Target, a colicin D immunity protein domain-containing protein from Companilactobacillus: MIINEVLNSEEINFLEEHISNVNYNRELTSDEFEDFYSKVEDLYTLQGFDESYDLNDIGKAAEPIIDKLAKY

Starting minibinder: NELIEKADMKINMAEERVLRDKIIEKLKEITKAHQAELAAQGVEGAEKAPVPPTEEEIQVLINIIIEVEELFERIREQVRALILEAESQ

A model of the two together, with the target as the first chain:
């Protein structure tokens, strides 16, 4: 899986603001994809909610990305 | 076996989603309840108060983790058995 072929440029720009050390243009192994997926899930869980556990802007951006990645 | 490896990856991803969703939903329930109690006491800013879970509530969260892990271990066993049965035919 090549992330840039699955996600659009706005989604990739968002991820680049919050996650480091990801190659969006190279074919990922299954282990590399699973690791990337876990990083996006970490971003969602740890930064995606406000003090009342309602979605904030980070969570609203990350959730549809997770949904796209879960289908691969 | 490539099919088993693919199934393991998908099961791991599904477990992660289920666990995170259940923990967040429970934390939301806990936090809303604490915020409502503060509001009933007249505390200003109660609906935005970052109130941590109690030790008892943390134990409930731990039990959720255990239950999800037990569920997904049963799923892994069932999927592996189905794949091996299909390959023996």
């Amino acid at each position: 899986m090549i992330i840039n072929e699955v996600l659009n440029s706005e989604e990739i720009n968002f991820l680049e603001e919050h996650i480091s050390n990801v190659n969006y243009n190279r074919e990922l192994t299954s282990d590399e994809f699973e690791d990337f997926y876990s990083k996006v899930e970490d971003l969602y869980t740890l930064q995606g909610f406000d003090e009342s556990y309602d979605l904030n802007d980070i969570g609203k951006a990350a959730e549809p990305i997770i949904d796209k990645l879960a289908k691969y | 076996n490539e099919l088993i490896e693919k199934a393991d990856m998908k099961i791991n991803m599904a477990e992660e989603r289920v666990l995170r969703d259940k923990i967040i939903e429970k934390l939301k329930e806990i936090t809303k309840a604490h915020q409502a109690e503060l509001a009933a006491q007249g505390v200003e800013g109660a609906e935005k108060a970052p109130v941590p879970p109690t030790e008892e509530e943390i134990q409930v969260l731990i039990n959720i983790i255990i239950e999800v892990e037990e569920l997904f271990e049963r799923i892994r066993e069932q999927v592996r058995a189905l794949i091996l049965e299909a390959e023996s035919q």

Every structure and binding outcome here comes from computation, not from measurement.

## Trial 1

Problem: On the binder's first helix, Met9 rests against the target's Ser30, Phe33 and Glu34, Asn12 grazes Glu34, and Thr31 meets Tyr53. What does M9A+N12K+T31K do?

Solution: Predicted affinity falls sharply, and no reliable complex emerges. Alanine may leave the target's Phe33 uncovered, though any of the replacements could be responsible.

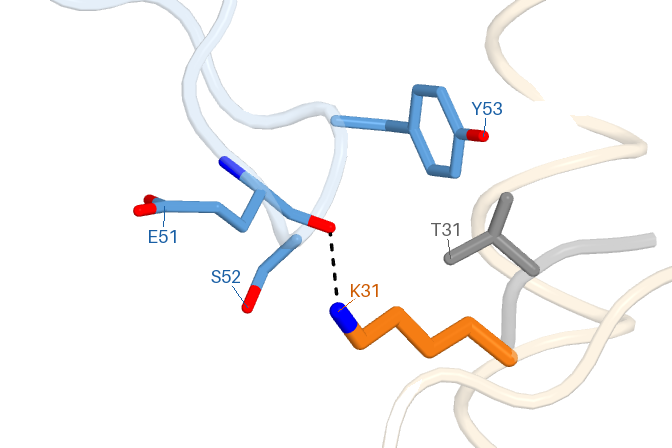
T31K beside target Glu51, Ser52 and Tyr53, with the old side chain gray, the new one orange and target residues blue. Each close-up shows one of several predicted models, with close polar atoms joined by dashes; the text counts only contacts that most of the models share.

## Trial 2

Problem: Binder Thr31 touches target Tyr53, and nearby Gln35 hydrogen-bonds to target Ser52. How does T31V+Q35H fare?

Solution: It is predicted to be harmless, and the starting design remains the template. Valine, shaped like threonine, keeps the ring contact. Histidine only brushes the serine, and binder Lys32 loses its salt bridge to target Asp54, so these polar links seem dispensable.

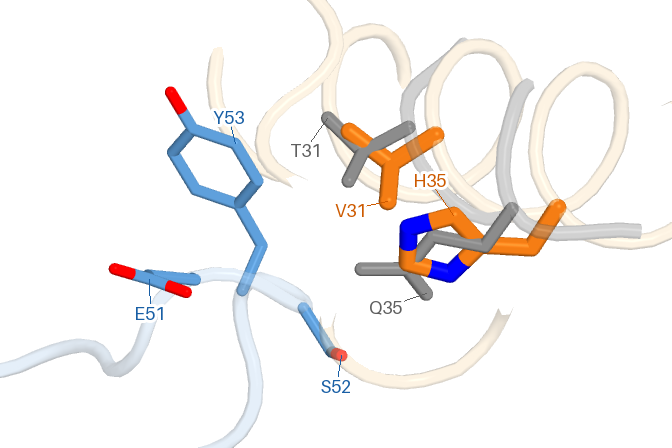
T31V+Q35H with target Glu51, Ser52 and Tyr53.

## Trial 3

Problem: Along the same helix, binder Met13 lies against target Phe33, Tyr37 and Ala70, and binder Leu27 against target Tyr53. What follows from M13I+L27N?

Solution: Predicted affinity falls. Both new residues keep those partners, but binder Lys10 and Arg20 each lose a hydrogen bond to the target backbone. Branched isoleucine may fit less well, or polar asparagine may cover the ring poorly.

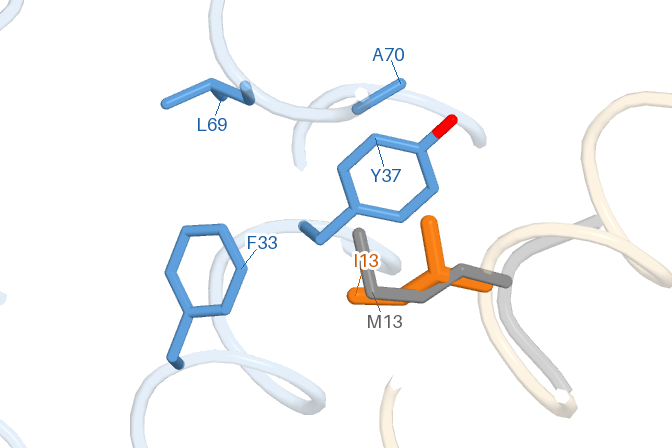
M13I among target Phe33, Tyr37, Leu69 and Ala70.

## Trial 4

Problem: Binder Arg20 forms salt bridges with target Glu41 and Asp42 and hydrogen-bonds to Thr45. In the binder's loop, the Glu47 backbone bonds to target Ser52. What about R20I+E47P?

Solution: The pair is predicted to be very harmful, leaving the binder's placement uncertain. Isoleucine cannot make arginine's polar bonds, and proline may distort the loop.

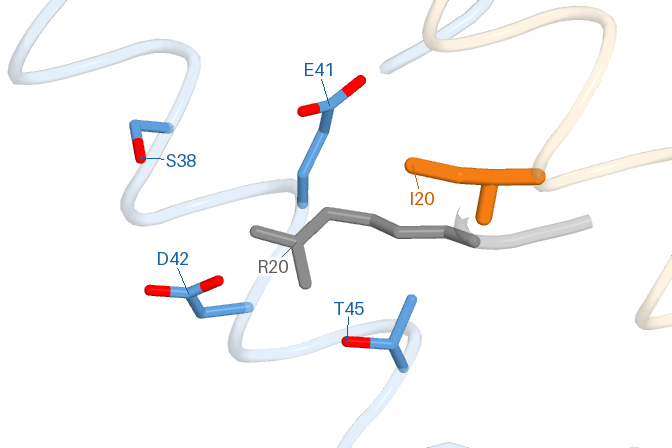
R20I near target Ser38, Glu41, Asp42 and Thr45.

## Trial 5

Problem: The binder's helical Lys28 leans on target Tyr53 and pairs with Asp54, while its loop Lys48 skims target Glu51 and Ser52. What does K28S+K48V bring?

Solution: Predicted affinity drops steeply, with no dependable binding geometry. Serine probably lacks the reach and charge to serve both ring and acid.

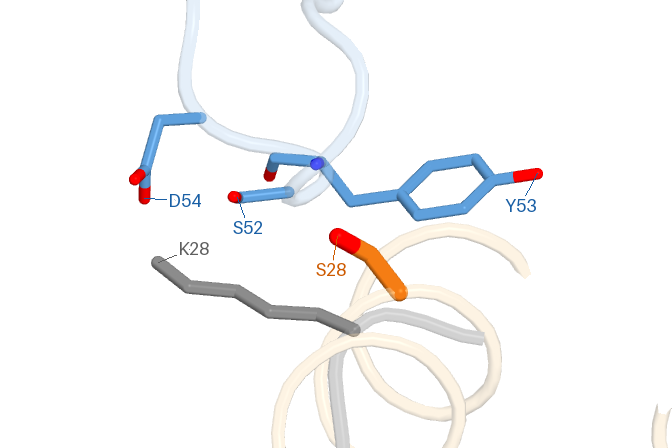
K28S, overlaid on the template's pose, with target Ser52, Tyr53 and Asp54.

## Trial 6

Problem: Binder Asn12 hardly reaches target Glu34, and binder Thr31 sits against target Tyr53. How does N12H+T31I turn out?

Solution: It is predicted to be strongly harmful, and no clear pose results. Valine was tolerated at position 31, so larger isoleucine may crowd the ring, unless histidine is the cause.

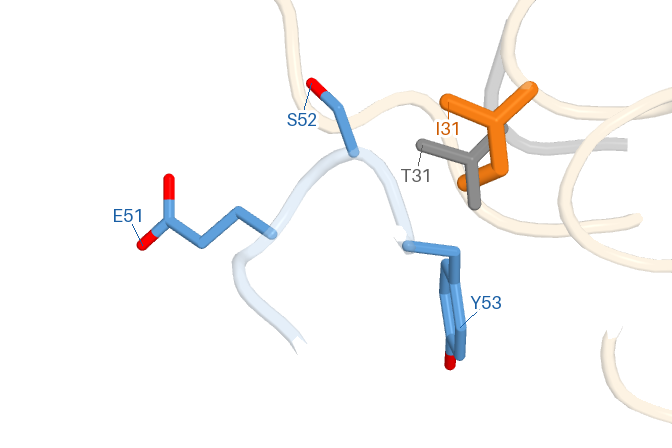
T31I with target Glu51, Ser52 and Tyr53.

## Trial 7

Problem: Mid-helix, binder Glu16 hydrogen-bonds to target Ser38 and touches Glu41, close to the like-charged Asp42. Binder Arg17 pairs with target Asp67. What does E16S+R17V do?

Solution: Predicted affinity declines. Serine hydrogen-bonds to target Glu41, but valine only grazes target Tyr37 and Ala70. Losing the Asp67 salt bridge may outweigh any relief from repulsion.

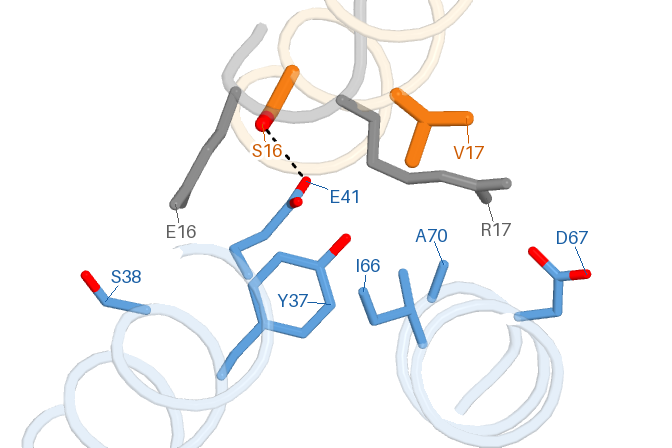
E16S+R17V with target Tyr37, Ser38, Glu41, Ile66, Asp67 and Ala70.

## Trial 8

Problem: Binder Thr31 contacts target Tyr53, and binder Lys32 bridges to target Asp54. What comes of T31R+K32R?

Solution: Predicted affinity falls a long way, without a trustworthy complex. Position 32 keeps its charge, so bulk at position 31 is the likelier cause.

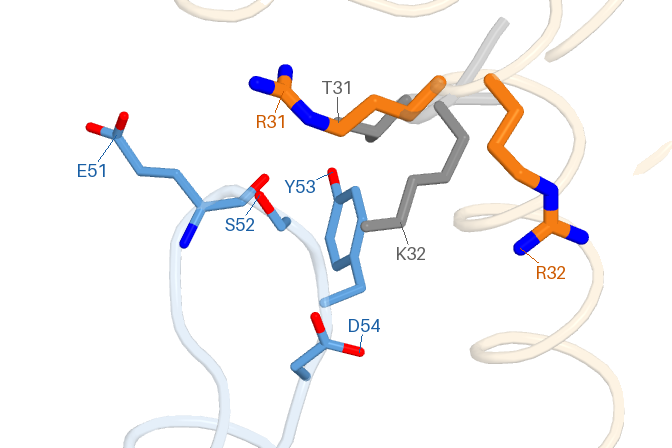
T31R+K32R with target Glu51, Ser52, Tyr53 and Asp54.

## Trial 9

Problem: Binder Glu16 meets target Ser38 and Glu41, and binder Lys48 lightly touches target Glu51 and Ser52. What is the effect of E16L+K48M?

Solution: The combination is predicted to be very harmful, and the docking is unresolved. Leucine may sit badly against acidic groups, and methionine removes a positive charge near another.

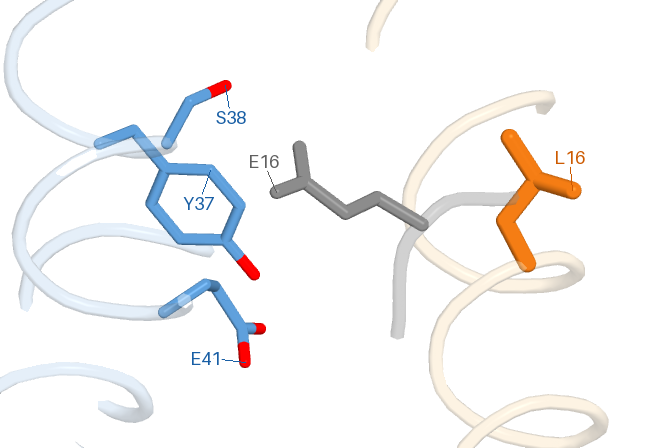
E16L, overlaid on the template's pose, with target Tyr37, Ser38 and Glu41.

## Trial 10

Problem: Early in the helix, binder Lys6 brushes target Tyr72. Binder Arg17 pairs with target Asp67, and Arg20 with target Glu41 and Asp42. How does K6M+R17V+R20K fare?

Solution: Predicted affinity plunges, and no convincing pose is found. Valine again forfeits a salt bridge, and lysine may not reproduce arginine's spread of hydrogen bonds.

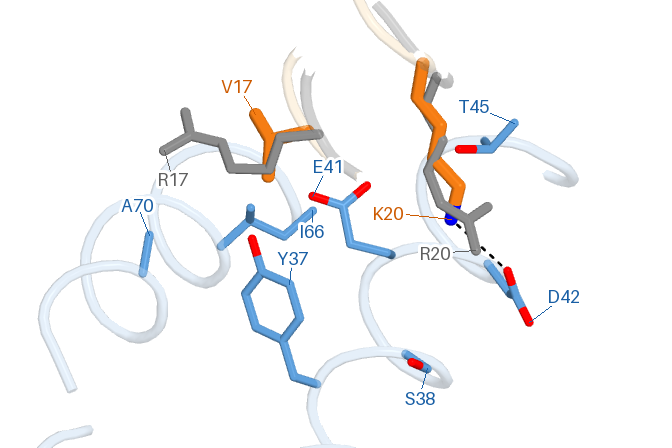
R17V+R20K with target Tyr37, Ser38, Glu41, Asp42, Thr45, Ile66 and Ala70.

## Trial 11

Problem: Binder Asn12 skims target Glu34, while the binder's loop residues Lys48 and Ala49 skim target Glu51. What does N12T+K48E+A49Y do?

Solution: It is predicted to be harmful. None of the new residues holds a lasting contact, and binder Arg20 loses its bridge to target Asp42. Glutamate may be repelled by the acidic target.

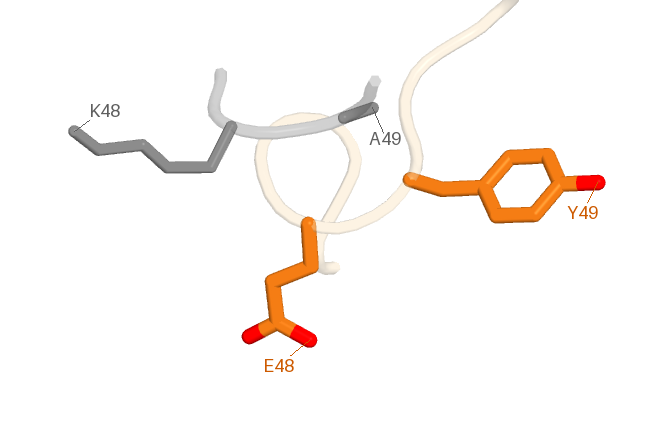
K48E+A49Y, with the template overlaid on the new pose and no target residue close enough to draw.

## Trial 12

Problem: Binder Arg17 and Arg20 engage the target's Asp67 and Glu41/Asp42, respectively. What happens with R17K+R20L?

Solution: Predicted affinity falls heavily, and the complex cannot be modelled with confidence. Lysine may be too short for its partner, and leucine may offer too little surface to repay the lost polar bonds.

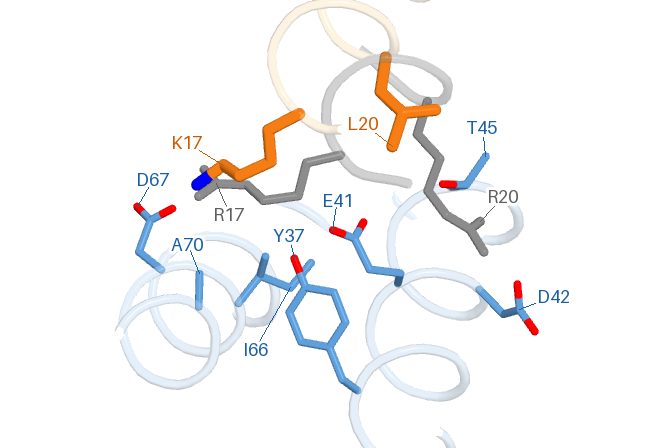
R17K+R20L, overlaid on the template's pose, with target Tyr37, Glu41, Asp42, Thr45, Ile66, Asp67 and Ala70.

## Trial 13

Problem: Binder Glu16 lies by target Ser38, Glu41 and Asp42, binder Ile24 touches target Phe49 and Tyr53, and binder Glu47 bonds to target Ser52. What does E16R+I24V+E47N bring?

Solution: Predicted affinity rises, and this becomes the template. Arginine lies against target Glu41 and takes over the Asp42 salt bridge from binder Arg20, which shifts onto target Tyr44 and Thr45. Valine keeps target Phe49, while asparagine only grazes target Ser52. Turning repulsion into attraction plausibly helps, though no replacement is tested alone.

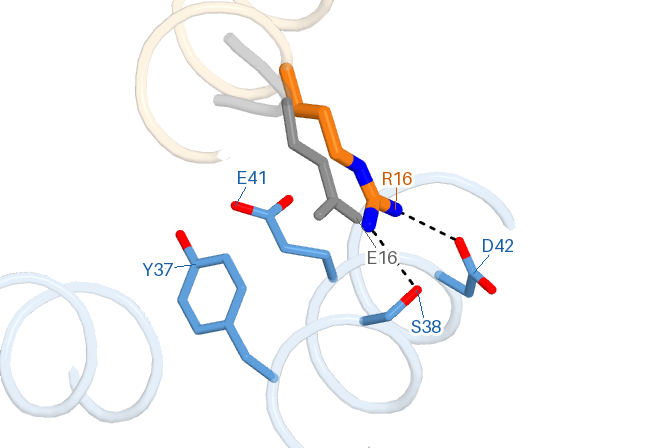
E16R with target Tyr37, Ser38, Glu41 and Asp42.

## Trial 14

Problem: Binder Lys6 just reaches target Tyr72, and binder Leu27 rests on target Tyr53. How does K6S+L27I turn out?

Solution: It is predicted to be severely harmful, with no settled pose. Isoleucine branches nearer the backbone and may meet the ring poorly, but the lost lysine could also matter.

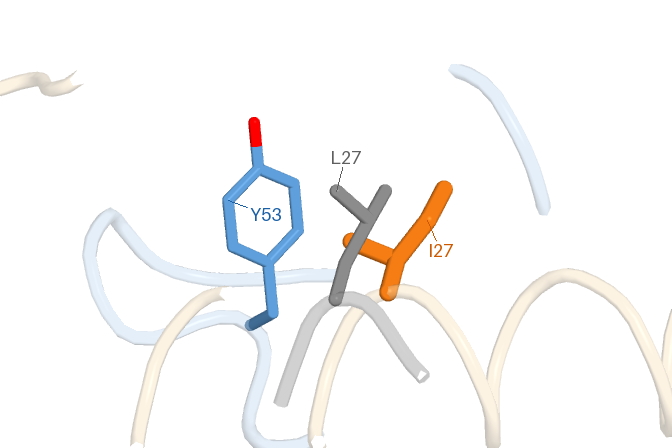
L27I beside target Tyr53.

## Trial 15

Problem: Binder Met9 covers target Phe33 and Glu34, Lys10 bonds to the target backbone at Ala70 and Tyr72, and Arg16 pairs with target Asp42. What about M9R+K10V+R16K?

Solution: Predicted affinity falls sharply. The new arginine bonds to target Ser30 and Glu34 but leaves Phe33. Valine loses the backbone bonds, and the new lysine finds no stable partner. The added polar contacts apparently cannot offset these losses.

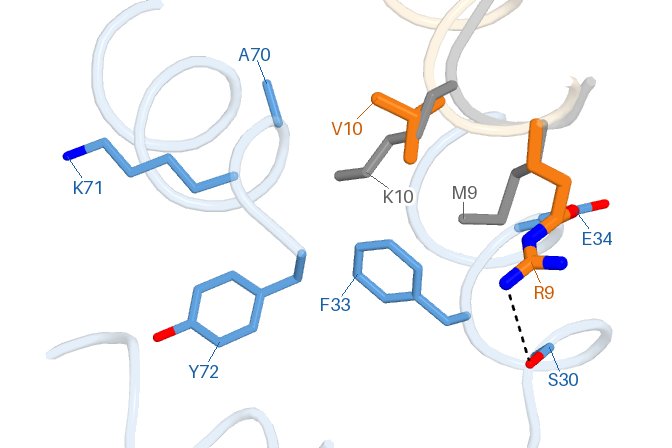
M9R+K10V with target Ser30, Phe33, Glu34, Ala70, Lys71 and Tyr72.

## Trial 16

Problem: Binder Met9, Val24 and Lys28 touch the target's Phe33, Phe49 and Tyr53, respectively, and the lysine also pairs with target Asp54. What does M9S+V24A+K28L do?

Solution: The set is predicted to be very harmful and yields no reliable structure. Smaller side chains probably uncover two rings, and leucine cannot form the salt bridge.

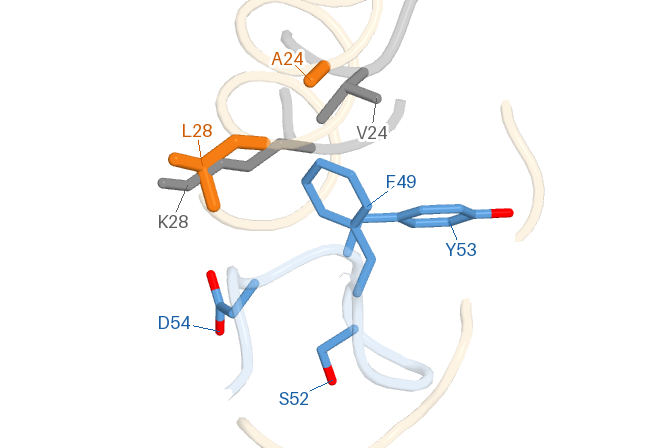
V24A+K28L with target Phe49, Ser52, Tyr53 and Asp54.

## Trial 17

Problem: Binder Arg20 now pairs with target Glu41 and lies on Tyr44 and Thr45, while binder Asn47 brushes target Ser52. What follows from R20W+N47E?

Solution: The pair is predicted to be helpful and gives the new template. Tryptophan spans target Tyr44, Thr45 and Phe49, and binder Arg17 gains a bridge to target Glu63. The restored glutamate has no steady partner. The broad ring likely covers this patch better than smaller side chains, with binder Arg16 now attending to the acids.

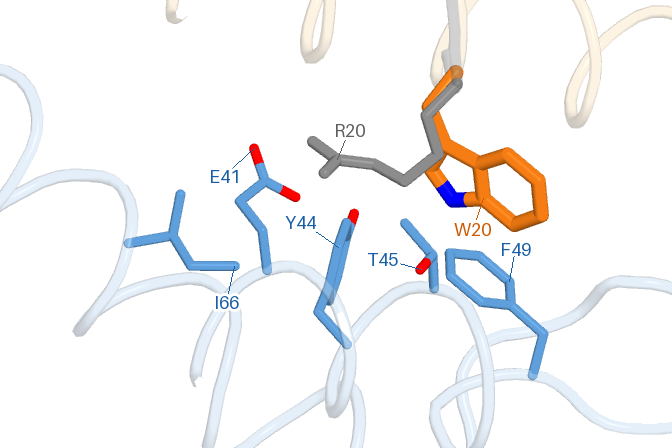
R20W with target Glu41, Tyr44, Thr45, Phe49 and Ile66.

## Trial 18

Problem: Binder Arg16 touches target Glu41 and pairs with Asp42, and binder Leu27 meets target Tyr53. How does R16Q+L27A fare?

Solution: Predicted affinity drops greatly. Neutral glutamine loses the salt bridge and hardly reaches target Glu41. Alanine still touches the tyrosine, but presumably covers less of it.

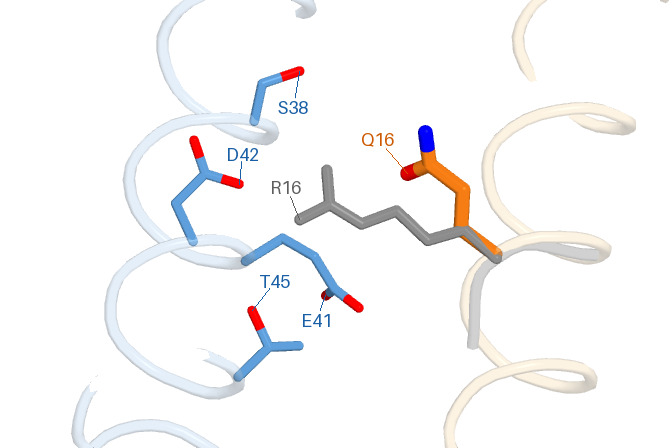
R16Q with target Ser38, Glu41, Asp42 and Thr45.

## Trial 19

Problem: The binder's helical Glu29 and His34 make no lasting contact with the target. What does E29Q+H34K do?

Solution: Predicted affinity rises, and the replacements are kept, although neither engages the target. Binder Thr31 regains target Tyr53 and binder Glu47 regains target Ser52, while binder Arg16 trades target Asp42 for a salt bridge with Glu41. These shifts do not clearly explain the gain; a less negative binder may suit this acidic target.

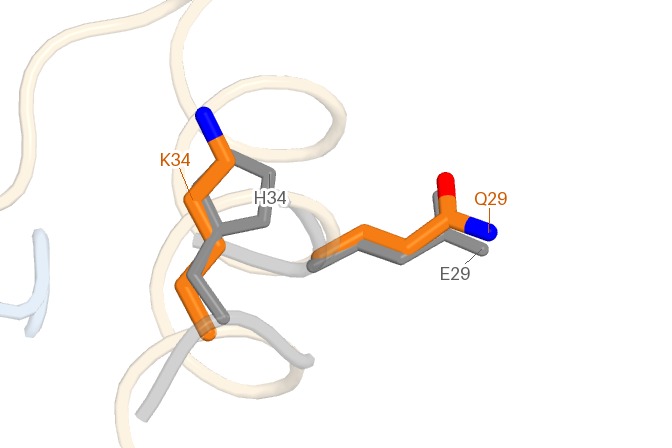
E29Q+H34K, with no target residue close enough to draw.

## What the predictions favor

The best design carries E16R+R20W+I24V+E29Q+H34K. Its modelled interface is confident, and its predicted affinity is far above that of the start.

Final sequence: NELIEKADMKINMAERRVLWDKIVEKLKQITKAKQAELAAQGVEGAEKAPVPPTEEEIQVLINIIIEVEELFERIREQVRALILEAESQ

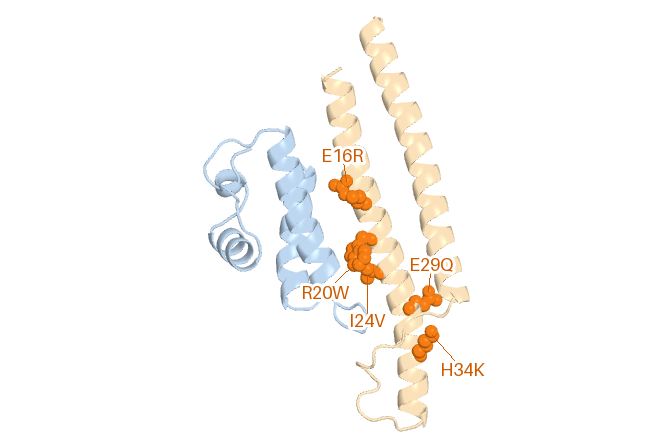
The final complex, with the target pale blue, the binder pale orange and side chains that differ from the start as orange spheres.

The predictions favor a long helix that covers the target's aromatic rings and offers positive charge to its acids. On the binder, that means methionines at 9 and 13 over target Phe33 and Tyr37, and tryptophan at 20 over target Tyr44, Thr45 and Phe49, with valine at 24 alongside. Target Tyr53 is best met by leucine at 27 and compact threonine or valine at 31.

Among the binder's charged positions, the models favor arginine at 16 for target Glu41 or Asp42, arginine at 17 for target Glu63 and Asp67, lysine at 28 for target Tyr53 and Asp54, and lysine at 10 for the target's terminal backbone.

They disfavor bulk at 31, aliphatic residues at 20, lysine in place of the interface arginines, and the replacements tried at 9, 27, 28 and 48. Because replacements always came in groups, each preference remains an inference.